# Designing a minibinder against Elongin-A

Target, Elongin-A (possibly a single domain): MYVEKRSRNIADKSETRKTPSLVDLCVRTVIDNVRYLGDVGETDSHLLERILPHCTVDQLLHVETSTKGRDLSSVTDKLWKNFYELQFGRESMKIVIERMKLKKVSFRWRQLYEAKLKDVQEAENKAIDRLKQLYKKEDARMFLVL

Starting minibinder, 77 residues: MILKIIKKRIKELEIMYVQWFLRLDEFEEREKKSKNGDMSEEEKKEVEKEYKKHIKQMEKIGKELKKYQKLYKKEKQ

This is the structural model for those sequences.
């Protein structure tokens, strides 16, 4: 509750209150319009660290595929790890981390996310197909009784 | 374009390899059962056989991936 609060009349009396820099305003504007981001090859990594966490999965993928000639993984790999944890759970993420250590292999979290999503979707499609086959068998059985 | 087709196949094989890597989860659960003494010697043998088969499949995907990567380099020059 009681924090060391700066009084408006301490330091910098001759200056106005702390105002956002031009860079801060530009970053805010980009964040508000993150859905339009494409090629960010000219943008410094420390700015991307402020901007890209605001992307959805689809927006982040679009940024990475639209950016030619630059590997963004130093900034984005942690974001993909967070997306993996959010979608597939912390326990699944921990198992993958341990296995990569044990097997001495390294995959980017975007690769892990995309592969896991595809695997889950394939399992879901198989389950739907089995239900369709069961309904078809039930219909055929009804015909044979007639 | 042939280069586009080859690159697409490389991406598919990379995803397949990671999928099979992730599927190793199944064998970790079985290994826990083995350590707890919940698994007969016959079951242990069968799990080992399935694991070896899984690893062979991953090796097959890896070989196919290397083949297409080599083909891509040839076609690109």
């Amino acid at each position: 509750m009681y924090v060391e609060k700066r009084s408006r009349n301490i330091a910098d009396k001759s200056e106005t209150r702390k105002t956002p820099s031009l860079v801060d305003l530009c970053v805010r504007t980009v964040i508000d319009n993150v859905r339009y981001l494409g090629d960010v090859g000219e943008t410094d990594s420390h700015l991307l660290e402020r901007i890209l966490p605001h992307c959805t999965v689809d927006q982040l993928l679009h940024v990475e595929t639209s950016t030619k000639g630059r590997d963004l993984s130093s900034v984005t790999d942690k974001l993909w790890k967070n997306f993996y944890e959010l979608q597939f759970g912390r326990e699944s993420m921990k198992i993958v981390i341990e296995r990569m250590k044990l097997k001495k292999v390294s995959f980017r979290w975007r690769q892990l996310y995309e592969a896991k999503l595809k695997d889950v979707q394939e399992a879901e499609n198989k389950a739907i197909d089995r239900l369709k086959q069961l309904y078809k068998k039930e219909d055929a059985r009804m015909f044979l009784v007639l | 374009m042939i280069l586009k087709i080859i690159k697409k196949r490389i991406k598919e094989l990379e995803i397949m390899y990671v999928q099979w890597f992730l599927r190793l989860d199944e064998f970790e659960e079985r290994e826990k059962k083995s350590k707890n003494g919940d698994m007969s010697e016959e079951e242990k043998k069968e799990v080992e056989k399935e694991y070896k088969k899984h690893i062979k499949q991953m090796e097959k995907i890896g070989k196919e991936l290397k083949k297409y990567q080599k083909l891509y380099k040839k076609e690109k020059q």

The target site is mostly helical. Nonpolar V96, M100, L112 and A115 join loop residues V105 and F107, amid charged side chains including R99, R110, K118, D119 and E122. The binder meets this surface mainly through helix 1.

All structures and binding outcomes here are computed, not measured. Mutations are always in the binder, on helix 1 unless noted, and every residue numbered above 77 belongs to the target.

## 1. Q19K

Problem: Binder Q19 rests against target A115 and K118 and hydrogen-bonds to E122. What does lysine do here?

Solution: Predicted binding is much weaker than for the starting design, with no reliable placement of the binder. Repulsion from K118 may contribute, though its cost could depend on the surrounding binder residues.

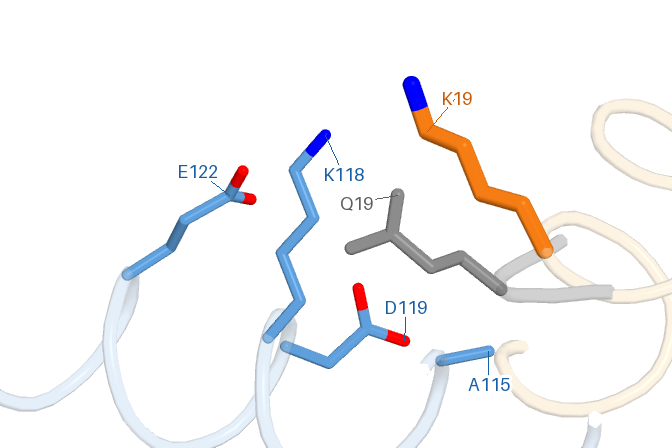
Q19K near target A115, K118, D119 and E122, with the old side chain gray, the new one orange and target residues blue. Here and below, any dashes link polar atoms that lie close in one sampled model; a bond that most other predictions lack is treated as absent in the text.

## 2. I15G/V18A/F21Y

Problem: I15 grazes A115 and K118, while V18 sits against F107, L112 and A115. F21 contacts R99, M100, V105 and F107, with a backbone hydrogen bond to R99. How does this combination fare?

Solution: It brings a large predicted loss, and the binding geometry becomes uncertain. Smaller side chains at 15 and 18 plausibly sacrifice packing, but the tyrosine's effect cannot be separated from theirs.

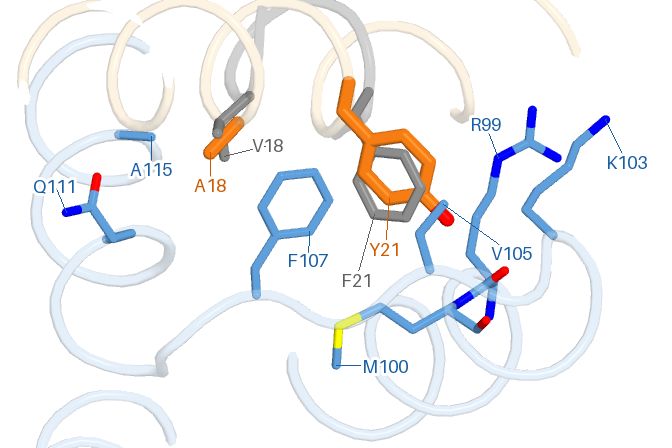
F21Y and V18A near target R99, M100, F107 and A115.

## 3. Y51V

Problem: Y51, on helix 2, only brushes K103. Does valine make a difference?

Solution: The modelled interaction gets weaker, with no dependable complex. So faint a contact does not explain this; tyrosine might help support the binder's fold.

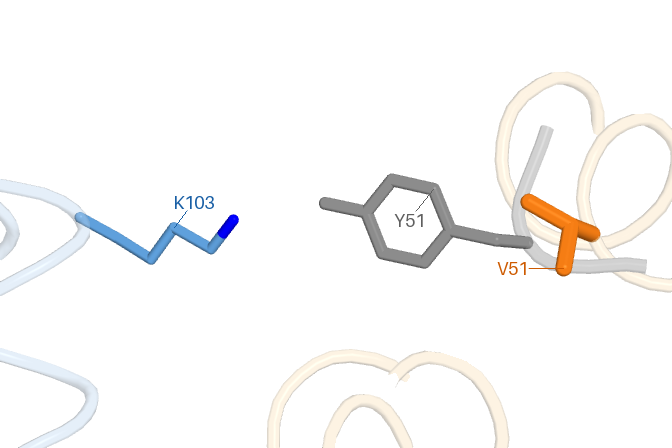
Y51V with target K103.

## 4. V18F/Q19Y/L22V

Problem: V18 meets F107, L112 and A115, Q19 hydrogen-bonds to E122, and L22 touches V96, A115 and K116. What follows from redistributing their bulk?

Solution: Predicted binding is far weaker, and the binder has no clear position. Phenylalanine may crowd position 18 while valine underfills 22.

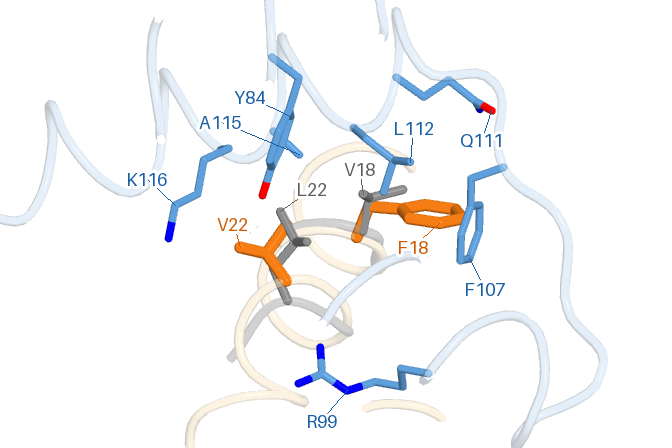
V18F and L22V overlaid on the earlier pose, near target F107, L112, A115 and K116.

## 5. I15T/F21L/L22M

Problem: I15 lies near A115, F21 against M100 and F107, and L22 against V96 and A115. How do threonine, leucine and methionine compare?

Solution: Together they are predicted to diminish binding greatly, leaving the complex ill-defined. Losing the aromatic ring at 21 is one possible cause.

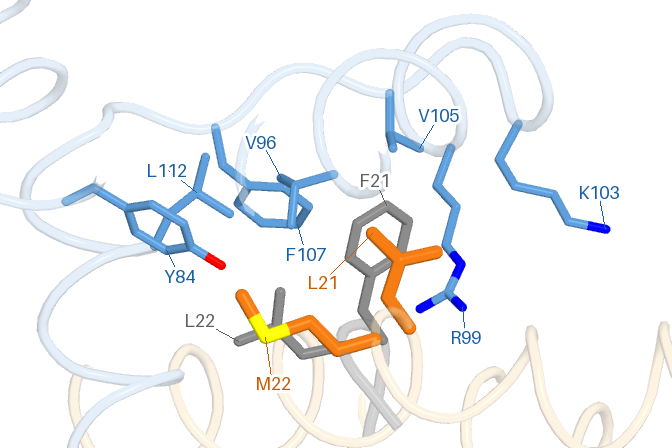
F21L and L22M near target V96, R99, F107 and L112.

## 6. L24Q

Problem: L24 leans on R99. What happens with a polar amide here?

Solution: Predicted binding is about the same, and leucine stays. Q24 also leans on R99, suggesting that this contact does not require a nonpolar residue.

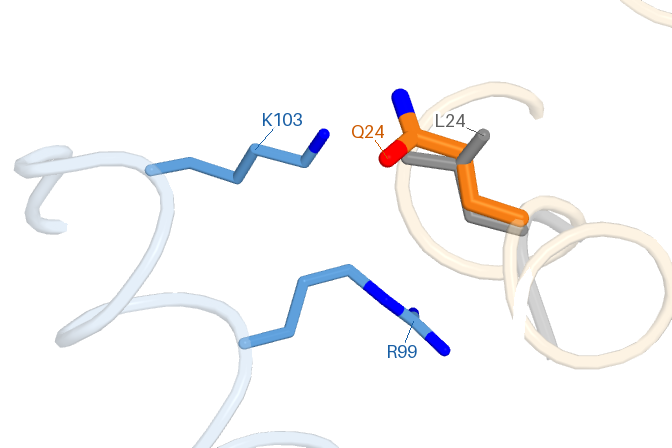
L24Q beside target R99 and K103.

## 7. Y17F

Problem: Y17 lies against F107. Does its hydroxyl matter?

Solution: The modelled interaction is essentially unchanged, and the mutation is not kept. F17 retains the F107 contact, so the ring probably does the work.

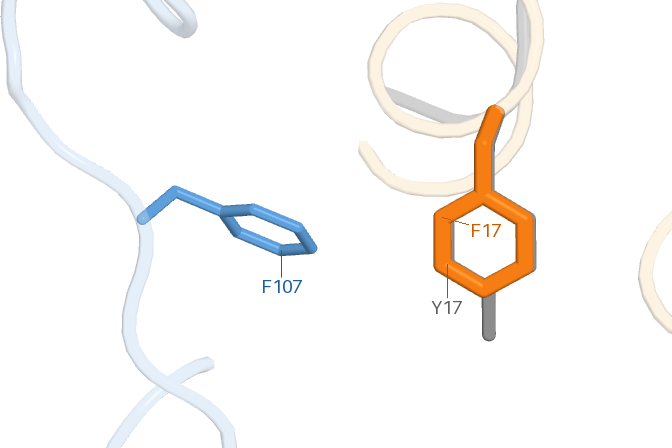
Y17F beside target F107.

## 8. F21Y/R23Y/Y51E

Problem: F21 contacts the patch around M100, R23 forms salt bridges with D119 and E122, and Y51 on helix 2 skims K103. What does replacing them do?

Solution: The predicted loss is large, with no trustworthy arrangement of the chains. Tyrosine cannot replace arginine's charge, a plausible but unisolated cause.

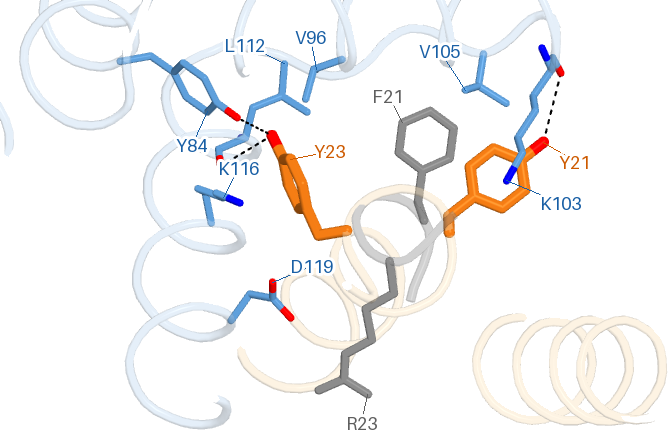
F21Y and R23Y near target V96, V105, K116 and D119.

## 9. F21W

Problem: F21 nestles among R99, M100, V105 and F107. How does a larger aromatic side chain fare?

Solution: It is predicted to boost binding greatly, and this variant becomes the running best. W21 keeps the backbone hydrogen bond to R99 and contacts R99, M100 and F107, though not V105 in this model.

Elsewhere, I15 gains packing against Q111 and E114, and Q19 shifts from A115 to D119. L22 loses V96, and L24 eases away from R99. The broader ring probably fills the nonpolar patch better and reseats the helix.

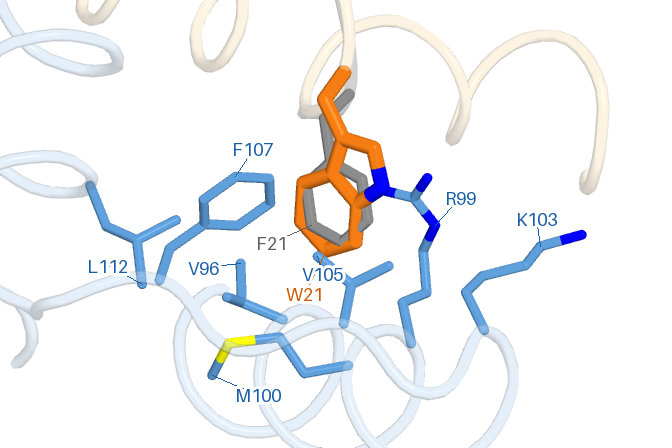
F21W among target R99, M100, V105 and F107.

## 10. L24Y

Problem: With W21 in place, L24 only grazes R99. What does tyrosine do?

Solution: Predicted binding is weaker, so leucine stays. Y24 packs against R99, but I15 loses Q111. The bulky ring may tilt the helix, trading a distant contact for a local one.

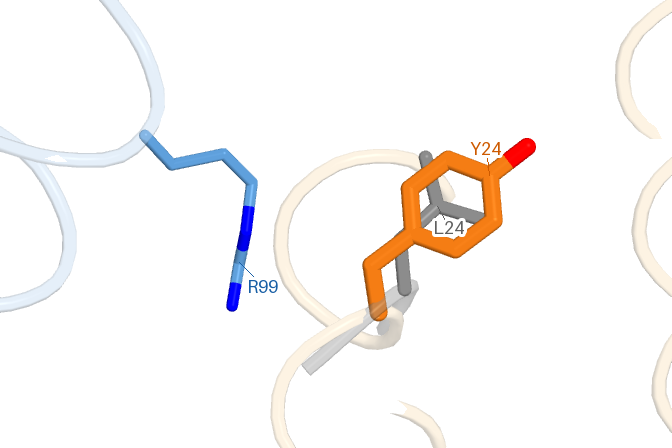
L24Y beside target R99.

## 11. K11D/Q19K/D25P

Problem: K11 sits near the similarly charged R110, Q19 hydrogen-bonds to D119 and E122, and D25 forms a salt bridge with R99. What is the net effect of these mutations?

Solution: The result is a predicted gain, and all three join W21 in the running best. D11 forms a salt bridge with R110, despite lying near acidic E114. K19 pairs with E122 and lies along A115, K118 and D119. P25 touches R99 without the salt bridge.

In addition, E14 hydrogen-bonds to Q111, I15 reaches K118, and E28 pairs with K103. Better charge matching may explain the gain, but no single mutation can be credited. Q19K alone gave a large predicted loss in the starting design, so context appears to matter.

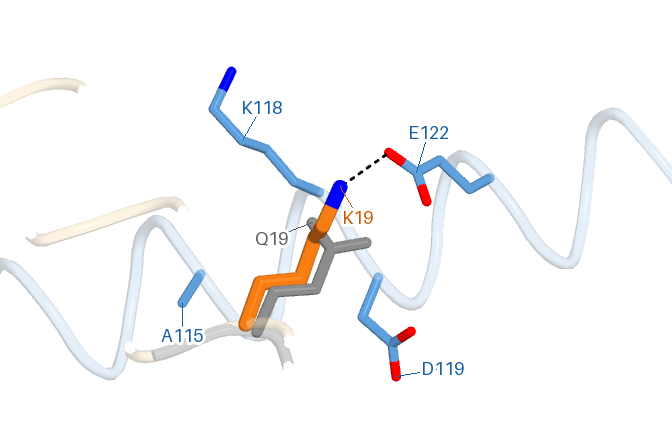
Q19K near target A115, K118, D119 and E122.

## 12. E14D/R23M/L24V

Problem: E14 hydrogen-bonds to Q111, R23 pairs with D119 and E122, and L24 brushes R99. How do shorter side chains compare?

Solution: The modelled interaction gets much weaker. D14 scarcely reaches Q111, M23 only grazes D119, and D11 loses R110. New packing of V24 on R99 and L22 on V96 apparently cannot offset the lost polar contacts.

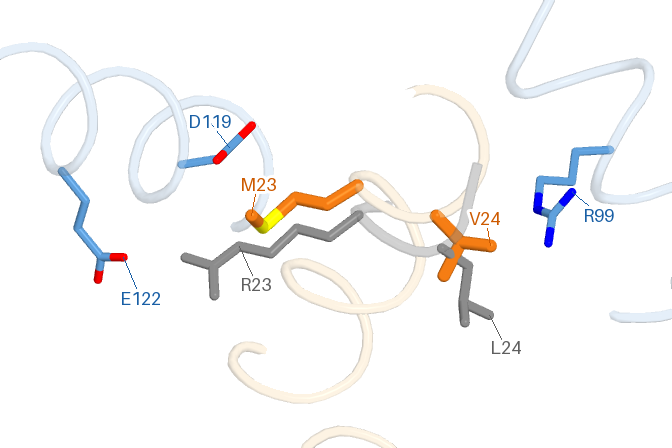
R23M and L24V near target R99, D119 and E122.

## 13. E14Q

Problem: E14 hydrogen-bonds to Q111. Does its charge matter?

Solution: Predicted binding holds about level, and glutamate stays. Q14 also hydrogen-bonds to Q111, so the charge seems dispensable.

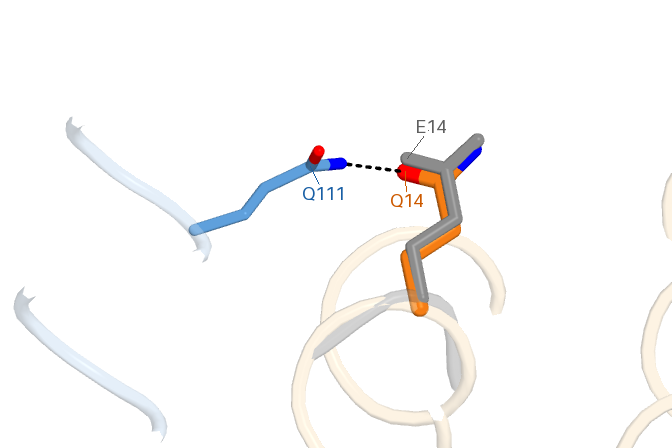
E14Q beside target Q111.

## 14. Y17A/L22F/R23F

Problem: Y17 touches F107, L22 meets A115 and K116, and R23 pairs with D119 and E122. What if position 17 gives up its ring while 22 and 23 acquire one?

Solution: A large predicted loss follows, and the binder's placement is uncertain. Lost packing at 17, crowding at 22 and lost charge at 23 could each contribute.

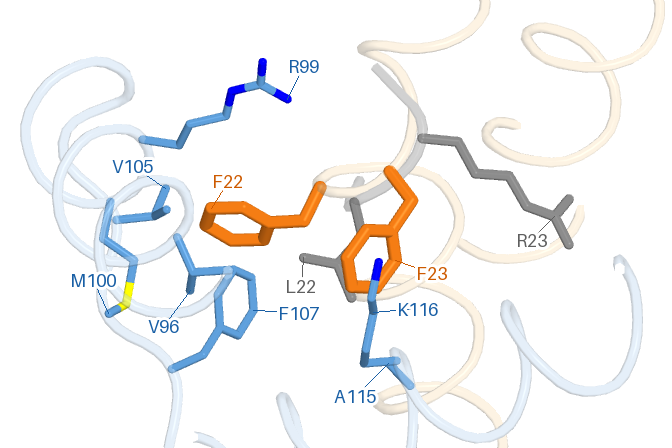
L22F and R23F near target V96, R99, A115 and K116.

## 15. D11E/V18F/L22I

Problem: D11 pairs with R110, V18 sits among F107, Q111, L112 and A115, and L22 touches A115 and K116. What happens when shapes change but charges do not?

Solution: Predicted binding is far weaker, with no reliable complex. V18F also appeared in variant 4, which makes crowding a suspect, although it was not tested alone.

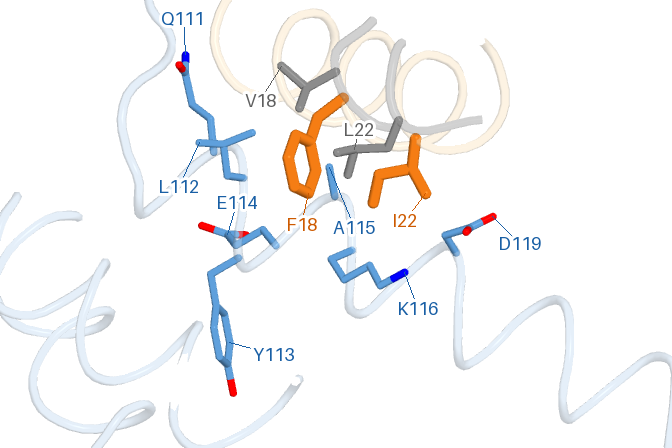
V18F and L22I overlaid on the earlier pose, near target Q111, L112, A115 and K116.

## 16. D11N/I15P/E28W

Problem: D11 pairs with R110, and E28 with R99 and K103. I15 lies across Q111, E114, A115 and K118. How does this variant fare?

Solution: It is predicted to diminish binding sharply, and no convincing pose emerges. The acidic partners at 11 and 28 are gone, and proline may distort this part of the helix.

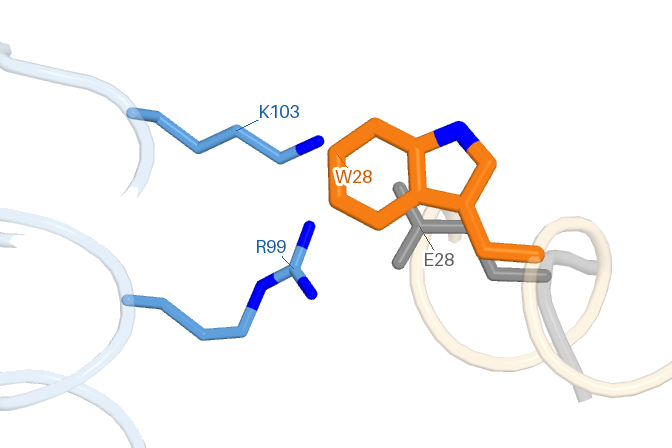
E28W overlaid on the earlier pose, near target R99 and K103.

## 17. I15M

Problem: I15 contacts Q111, E114, A115 and K118. What does an unbranched nonpolar side chain do?

Solution: The modelled interaction gets much weaker. M15 keeps only E114 and A115, D11 loses R110, and K19 loses A115, although L22 gains packing on L112 and R23 on D119. Isoleucine's branched shape may help hold the helix in register.

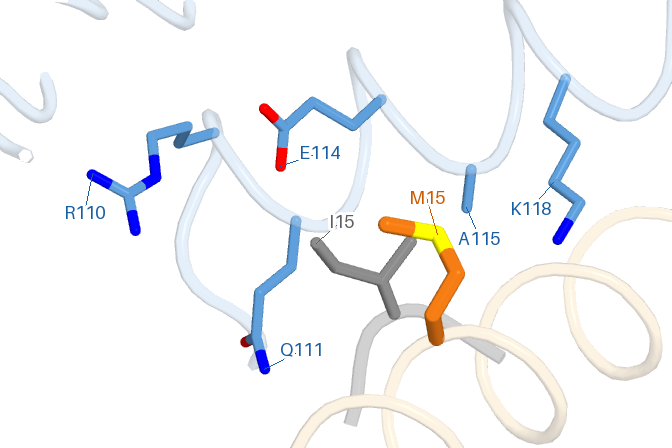
I15M near target R110, Q111, E114, A115 and K118.

## 18. V18N

Problem: V18 is surrounded by F107, Q111, L112 and A115. How does a small amide compare?

Solution: The predicted loss is large, and the interface cannot be modelled with confidence. Burying a polar group in this mostly nonpolar spot is probably costly.

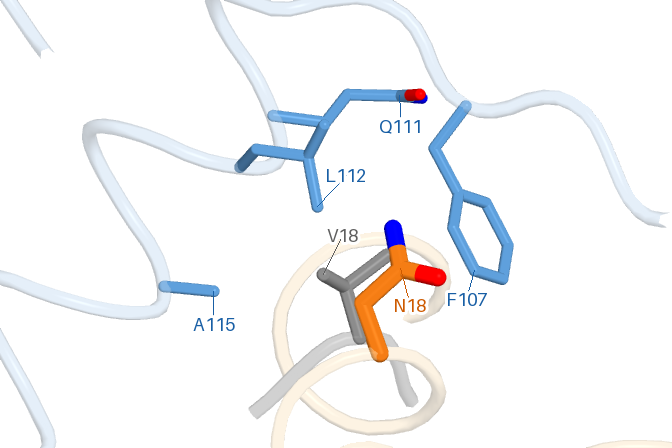
V18N overlaid on the earlier pose, among target F107, Q111, L112 and A115.

## 19. V18H

Problem: What happens when histidine takes V18's place against F107, Q111, L112 and A115?

Solution: Predicted binding is much weaker, again without a settled pose. Histidine is both larger and more polar than valine, and either property may be a poor fit.

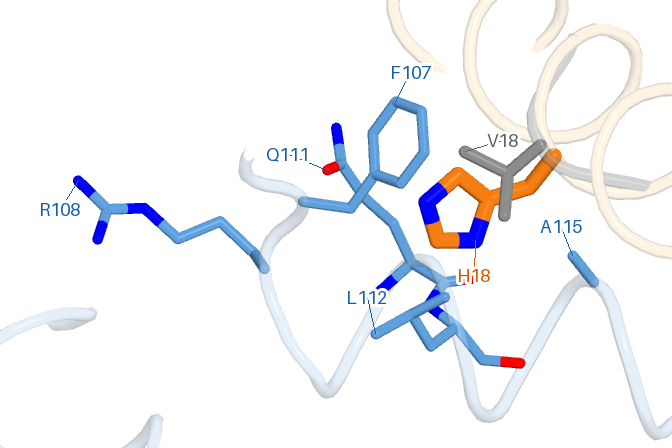
V18H overlaid on the earlier pose, among target F107, Q111, L112 and A115.

## The overall best design

Variant 11 is the overall best, carrying K11D/Q19K/F21W/D25P. It shows a large predicted gain over the start and a confidently modelled interface.

Final sequence: MILKIIKKRIDELEIMYVKWWLRLPEFEEREKKSKNGDMSEEEKKEVEKEYKKHIKQMEKIGKELKKYQKLYKKEKQ

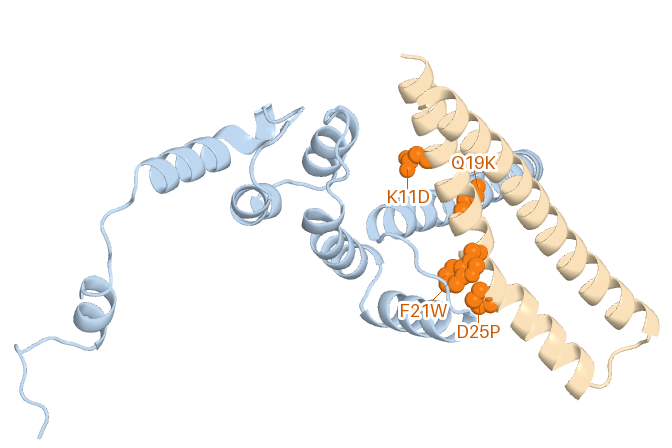
The final complex, with the target pale blue, the binder pale orange and mutated side chains as orange spheres.

## What this target wants

The predictions favor a helix with a closely fitted nonpolar center. Tryptophan at binder position 21, against target R99, M100, V105 and F107 in the final model, is the only gain traced to a single mutation. Small, nonpolar valine suits 18, and isoleucine is favored over methionine at 15. Either tyrosine or phenylalanine serves at 17. Leucine is the safest choice at 22, though its replacements came only in combinations.

Around this center, the predictions favor complementary charges: D11 facing R110, R23 facing D119 and E122, and E28 facing R99 and K103. This evidence also comes from combined mutations, and K19 and P25 are supported only alongside D11 and W21. Position 14 accepts glutamate or glutamine as a partner for Q111.

The predictions argue against polar or bulky residues at 18, removing the charge at 23, tyrosine at 24 and valine at 51.